# Side-chain substitutions in a nanobody against glutathione S-transferase

How do you cover an exposed hydrophobic patch while satisfying the charges around it? This site on an Actinomycetes glutathione S-transferase sets aromatic and aliphatic side chains beside glutamates, an arginine and a glycine-rich stretch that offers mostly backbone.

Target: MTSILHLARLHDWTAALTNPLGYQISTRGATLNETGFIHGSTAAQLPVVAEFLYTGDPAELVVLVVDLTAVDAAGTEVKWEDGGAGELYPHIYGPITAAMVKAALPAGFDGAHFQMPDLTGLGVLNNPPQQLG

Starting nanobody: EVQVVESGGGLVQPGGSLRLSCAASGFASSTTITAIGWYRQAPGNQHERVAIITNEGGTAYPDSVKGRFTISRDNAKNTGYLQMNSLKSEDTAVYYCATGLGGKRGGFFLYWGQGTQVTVSS

A model of the two together, with the target as the first chain:
Amino acid sequence: MTSILHLARLHDWTAALTNPLGYQISTRGATLNETGFIHGSTAAQLPVVAEFLYTGDPAELVVLVVDLTAVDAAGTEVKWEDGGAGELYPHIYGPITAAMVKAALPAGFDGAHFQMPDLTGLGVLNNPPQQLG
Amino acid sequence: EVQVVESGGGLVQPGGSLRLSCAASGFASSTTITAIGWYRQAPGNQHERVAIITNEGGTAYPDSVKGRFTISRDNAKNTGYLQMNSLKSEDTAVYYCATGLGGKRGGFFLYWGQGTQVTVSS
């Protein structure tokens, strides 16, 4: 059972729990409609993404643990695409629903550094699949 | 092709200063630089973020450099700068610039330069 991560503002995630269309924010300041996909990350990728997107943001943050089996079952495509310099990032081509999320884990910064929550037992990919070895 | 090029590294005595530059090019006119970050790596160590600045002006520094390093950006030139003052031997590392890019389709794309060496030695 394999999962990827999405970093969300808590208020956006909680609002999505009562939205029949689900969660539709791709990155800070960009929606699914604007980008065509929701930006995801592996465990190794998320700290840099958090630092670039959310440094200085006062909002409470949550890490959404997105179950790729549930995403596939909903008919939503995940593409591993170049997110710069040949590094692949998982892009989710559709809304994230509550059924896709194994856990919504509180997260935040300790000073300048993003503090990753405990991901034990959640099947989170550490690296993109092409880096298996 | 998107290119990120660092410059301004060199040899300096303890207590000295250097100013690093980070020039980004090769992206479409609809693309914006959402953030610029500086990371460093000494031999045998993992990358350490030493500064980041967002397009909304948010900045962050780890305690190891806070008060000594200042990041800035010139959006007209698509260039970021790292002013490093009161340099110490432990600041010796290869310094890498990272740029976060976005565009009309949105998303987040991260590009790294090849690095510039900073050596602090008497």

Nothing here is measured: both the structures and the outcomes are computed predictions. Numbering runs sequentially along each chain, with no antibody scheme.

At the start, binder residues A35, Y39, I52, A98, F108 and L110 surround target F52, while binder R49 and E56 form salt bridges with target E51 and R28, respectively. Each trial modifies the template, meaning the best design so far.

## Trial 1: G100L

The model suggests that G100L leaves affinity lower than before. G100, in the binder's CDR3, only grazes target F52, and the leucine variant cannot be placed reliably. Leucine may crowd the loop or restrict its backbone, so glycine stays.

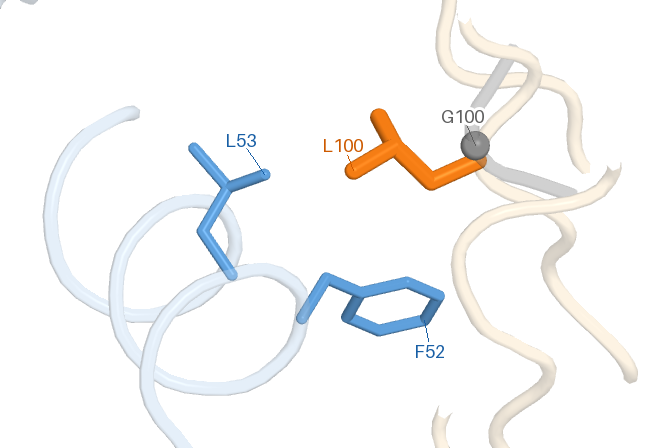
G100L near target F52 and L53, with the old side chain gray, the new one orange and target residues blue. Each close-up shows one of several predicted models, with close polar atoms joined by dashes; a bond that most other predictions lack is treated as absent in the text.

## Trial 2: A28S+F109G

For the complex, A28S+F109G is predicted to be strongly affinity-reducing. Binder A28, in CDR1, has no stable target contact, whereas F109, in CDR3, lies against target D82, G83 and G84. The variant's pose is uncertain. Glycine might loosen CDR3, but the effects cannot be separated, and neither substitution is kept.

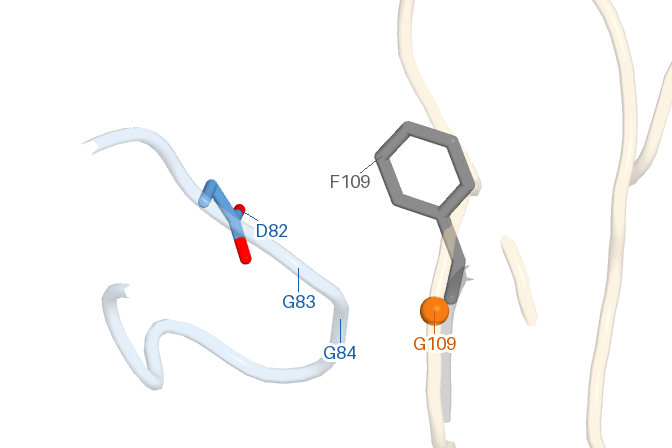
F109G, laid onto the template's pose, beside target D82, G83 and G84.

## Trial 3: I36P

The I36P variant is expected to bind far less tightly than the template. Binder I36, in CDR1, only brushes target F52, and no dependable pose emerges with proline. Proline removes a backbone NH and constrains the chain, which could disturb the neighbouring binder residues that cradle target F52. Isoleucine stays.

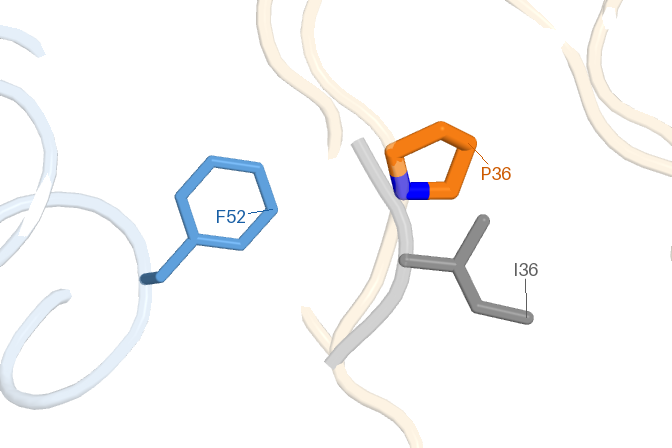
I36P beside target F52.

## Trial 4: K104R

K104R comes up as a possible no-op for predicted affinity. At this CDR3 position, lysine and arginine both make only glancing contact with target E34. Keeping the positive charge apparently changes little, and the template retains lysine.

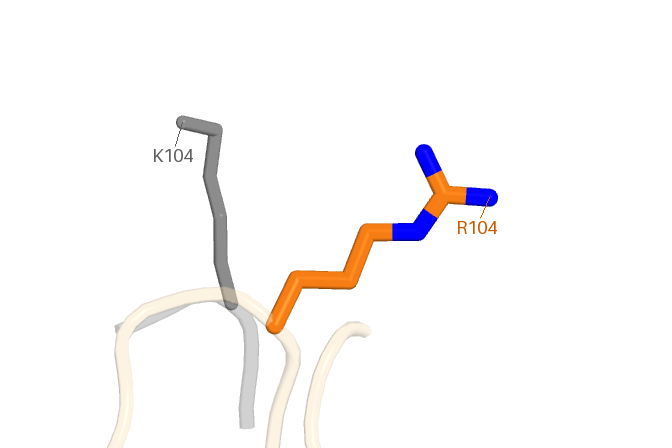
K104R, with the old binder laid onto the new pose and no target residue close enough to draw.

## Trial 5: A60T

Against the target, A60T performs worse than the template in the model. Binder A60, in CDR2, rests against target A112, and the threonine variant has no trustworthy placement. A branched, partly polar side chain may fit poorly where a methyl group suffices. Alanine stays.

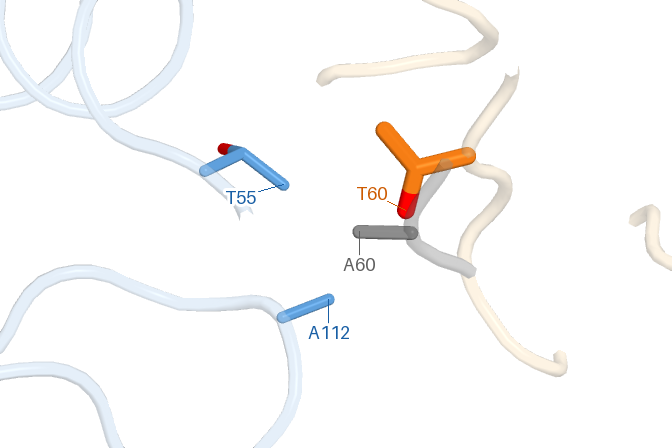
A60T near target T55 and A112.

## Trial 6: A60V+L110T

With A60V+L110T, binding is expected to weaken sharply. Binder A60 meets target A112, while L110, in CDR3, covers target V48 and F52 and shares a backbone hydrogen bond with target G83. The new contacts are uncertain. Valine could crowd its site, and threonine offers less hydrophobic surface than leucine; either could be responsible. Both are dropped.

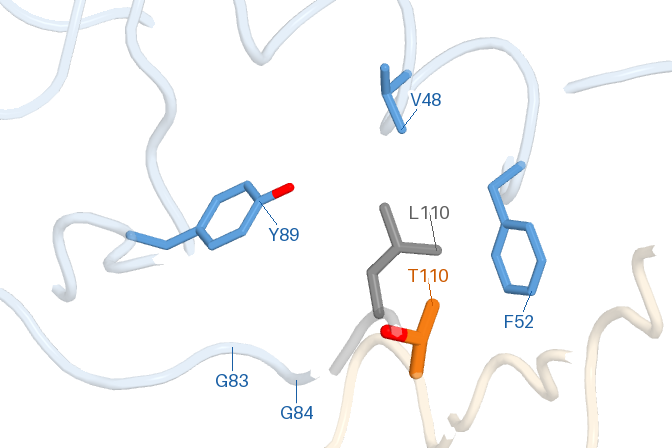
L110T among target V48, F52, G83, G84 and Y89.

## Trial 7: A35M+E56Y

The model suggests that A35M+E56Y leaves affinity much lower. Binder A35, in CDR1, sits against target F52, and E56, in CDR2, pairs with target R28. The variant finds no convincing pose. Methionine may be too bulky, and tyrosine cannot form the salt bridge, but their shares of the loss are unknown. The template stands.

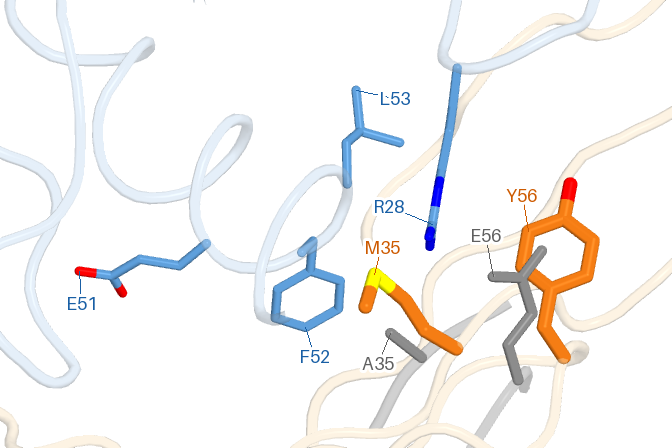
A35M+E56Y with target R28, E51, F52 and L53.

## Trial 8: G106R

In the modelled complex, G106R is an affinity-enhancing change. This CDR3 glycine skims target T35, and arginine only lightly touches target T35 and F37. The clearer difference is nearby: binder K104 now packs against target E34 and forms a salt bridge with it. Arginine may therefore act indirectly, favouring a loop shape that positions the lysine. This variant becomes the template.

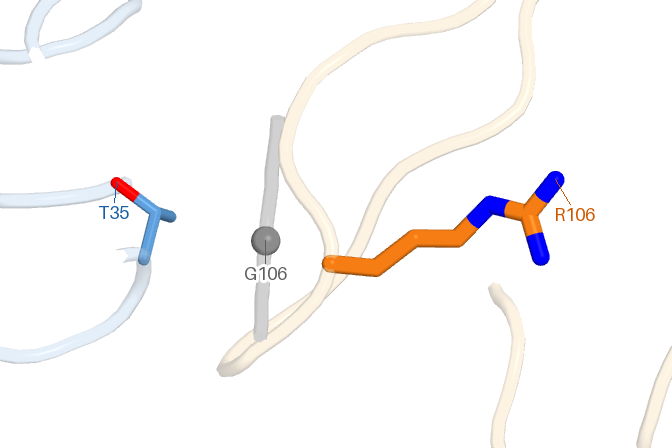
G106R beside target T35.

## Trial 9: L110W

The L110W variant is predicted to bind far less tightly than the template. Binder L110 fits against target V48 and F52 while its backbone bonds to target G83; with tryptophan, the binder's position is unresolved. The large, rigid ring is probably the wrong shape for this space, despite being hydrophobic. Leucine stays.

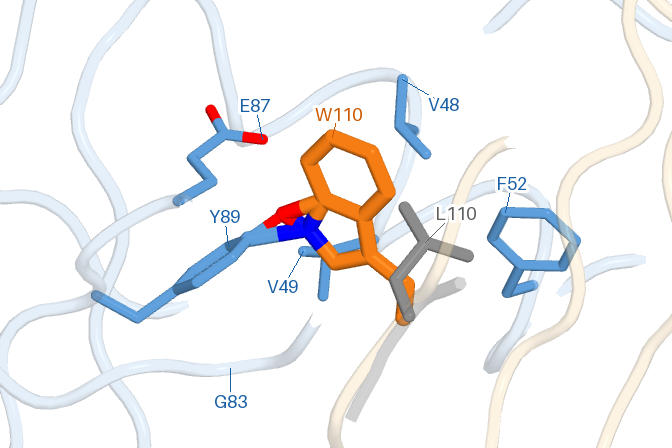
L110W among target V48, V49, F52, G83, E87 and Y89.

## Trial 10: F109S

F109S registers as a gain in predicted affinity. The binder's phenylalanine spans target D82, G83 and G84, whereas serine packs against G83 alone, so contacts do not explain the gain. A small polar residue may suit this backbone-rich surface without the flexibility of glycine, tried in trial 2. F109S joins G106R in the template.

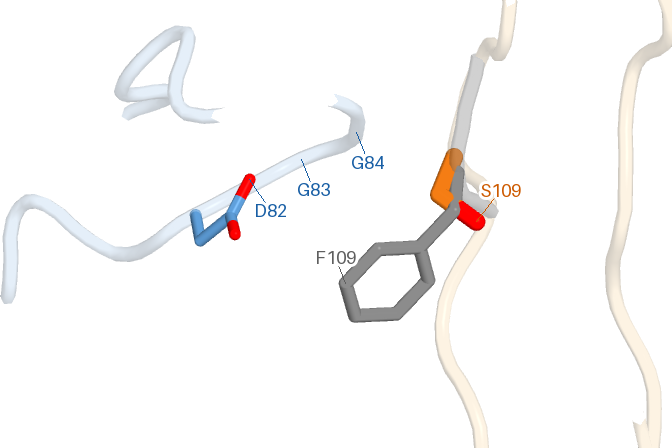
F109S beside target D82, G83 and G84.

## Trial 11: G58A+G103D

G58A+G103D is predicted to perform better than the template. In CDR2, alanine brushes target T55 and G56, where glycine has no lasting contact. In CDR3, position 103 grazes target T35 before and after, while binder R105 loses its backbone hydrogen bond to target E34. These contacts hardly explain the improvement. Replacing glycines may steady the loops, but neither substitution can be credited alone. Both carry forward.

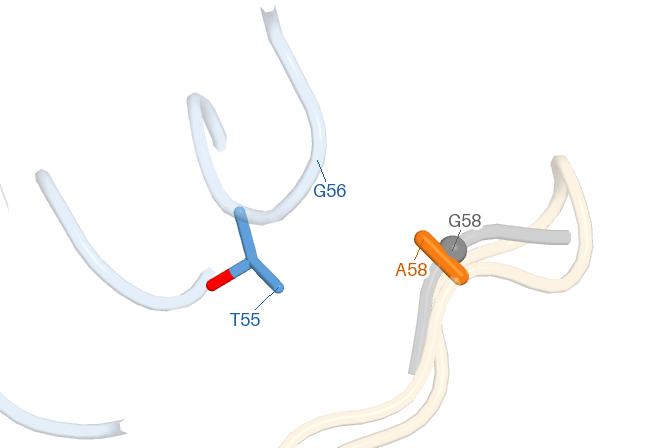
G58A near target T55 and G56.

## Trial 12: A35V

When A35V is applied, predicted binding weakens greatly. Valine still meets target F52, as alanine does, but binder F108 loses its packing with target V49, and binder S109 with target G83. The extra bulk seems to push CDR3 out of place, consistent with the methionine-containing variant in trial 7. Alanine stays.

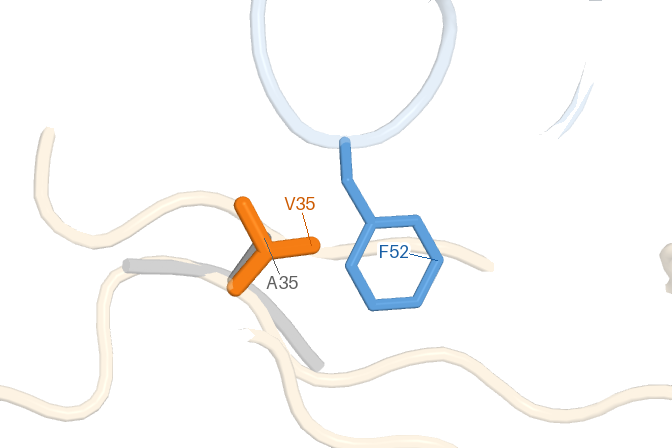
A35V beside target F52.

## Trial 13: L110I

The model suggests that L110I leaves affinity about where it was. Isoleucine keeps the contact with target V48 and the backbone hydrogen bond to target G83, while trading target F52 for V49. A medium-sized aliphatic side chain appears sufficient. The template keeps leucine.

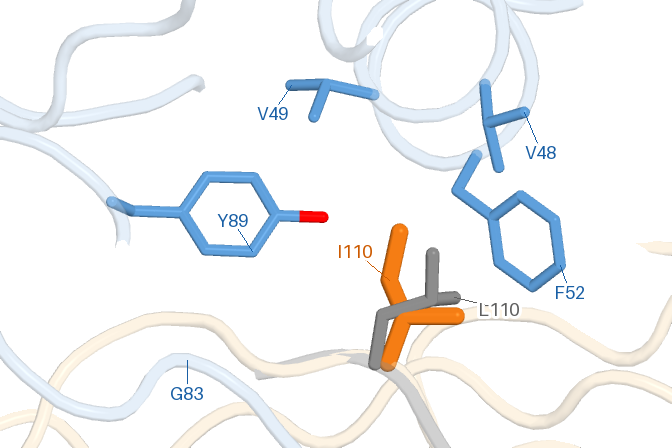
L110I among target V48, V49, F52, G83 and Y89.

## Trial 14: T54I+R105G

T54I+R105G is computed to be a strongly affinity-reducing change. Binder T54, in CDR2, leans on target T55, and R105, in CDR3, lightly touches target E34 and T35. The variant's placement is too uncertain to read contacts from. Isoleucine removes a hydroxyl and adds bulk, while glycine removes a charge and may slacken the loop. Either could matter, and neither is kept.

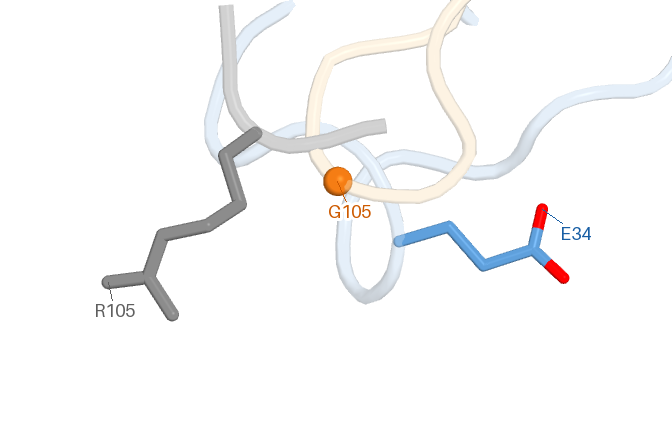
R105G near target E34.

## Trial 15: Y111M

The Y111M variant is expected to bind much less tightly than the template. This CDR3 tyrosine covers target G84 and A85, whereas methionine reaches only A85. Binder R106 gains packing with target G83, binder S109 hydrogen-bonds to that glycine's backbone, and the backbone of binder F108 bonds to target H39. However, binder L110 loses its backbone bond to target G83. The flat ring may hold the loop in an alignment that the new contacts cannot make up for. Tyrosine stays.

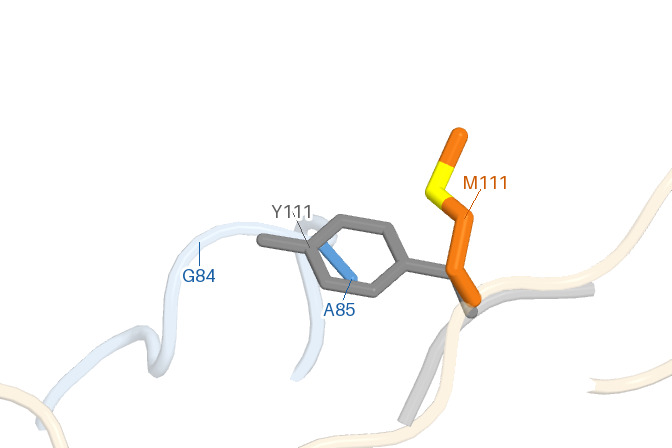
Y111M beside target G84 and A85.

## Trial 16: E56D+S109G

With E56D+S109G, the modelled grip on the target weakens substantially. Aspartate keeps the charge but is shorter, and the salt bridge to target R28 disappears. Glycine only skims target G83, where serine packs, and binder I52 loses its packing with target T55. Reduced reach and a looser CDR3 are both plausible causes. Neither substitution is kept.

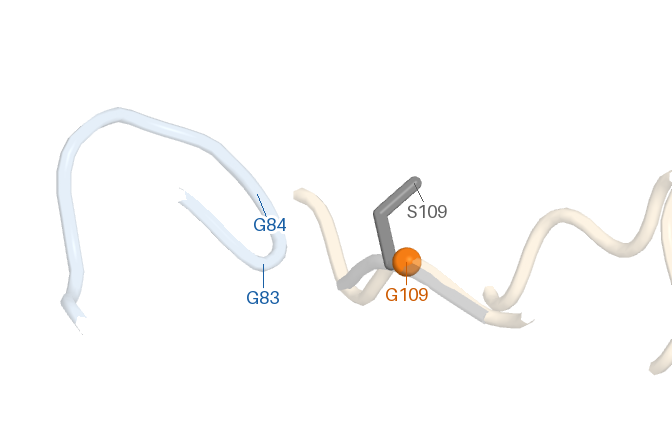
S109G beside target G83 and G84.

## The resulting design: G58A+G103D+G106R+F109S

The best design is the template from trial 11. It ranks far above the start in the predictions, and its interface is modelled with confidence.

Final nanobody: EVQVVESGGGLVQPGGSLRLSCAASGFASSTTITAIGWYRQAPGNQHERVAIITNEGATAYPDSVKGRFTISRDNAKNTGYLQMNSLKSEDTAVYYCATGLGDKRRGFSLYWGQGTQVTVSS

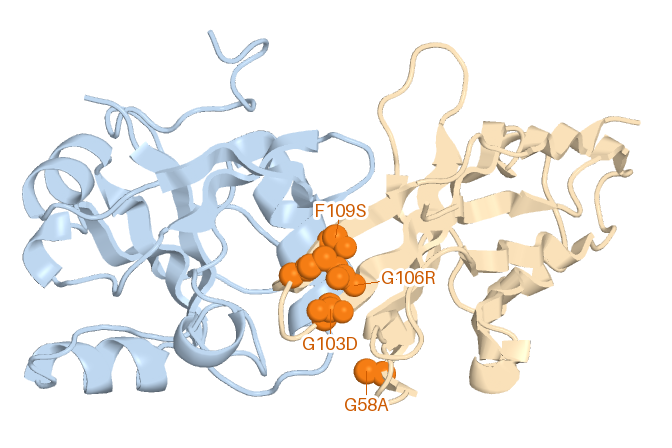
The whole final complex, with the target pale blue, the binder pale orange and side chains that differ from the start as orange spheres.

## What this target wants from a binder

The predictions favour a close-fitting cradle around target F52, built from binder A35, Y39, I52, A98, F108 and L110. Position 35 does best small, as does position 60 against target A112. Position 110 suits leucine or isoleucine, with its backbone bonded to target G83. On either side, the model prefers serine at binder position 109 and tyrosine at 111.

Around that core, the favoured design pairs binder R49 with target E51, binder E56 with target R28, and binder K104 with target E34. Glutamate's length appears useful at 56. Arginine at binder position 106 is also favoured, as are A58 and D103 together.

In the binder, the predictions argue against extra bulk at 35, 60 or 100, proline at 36, tryptophan at 110 and methionine at 111. New glycines in CDR3 also deserve caution, although each is tested only alongside another substitution.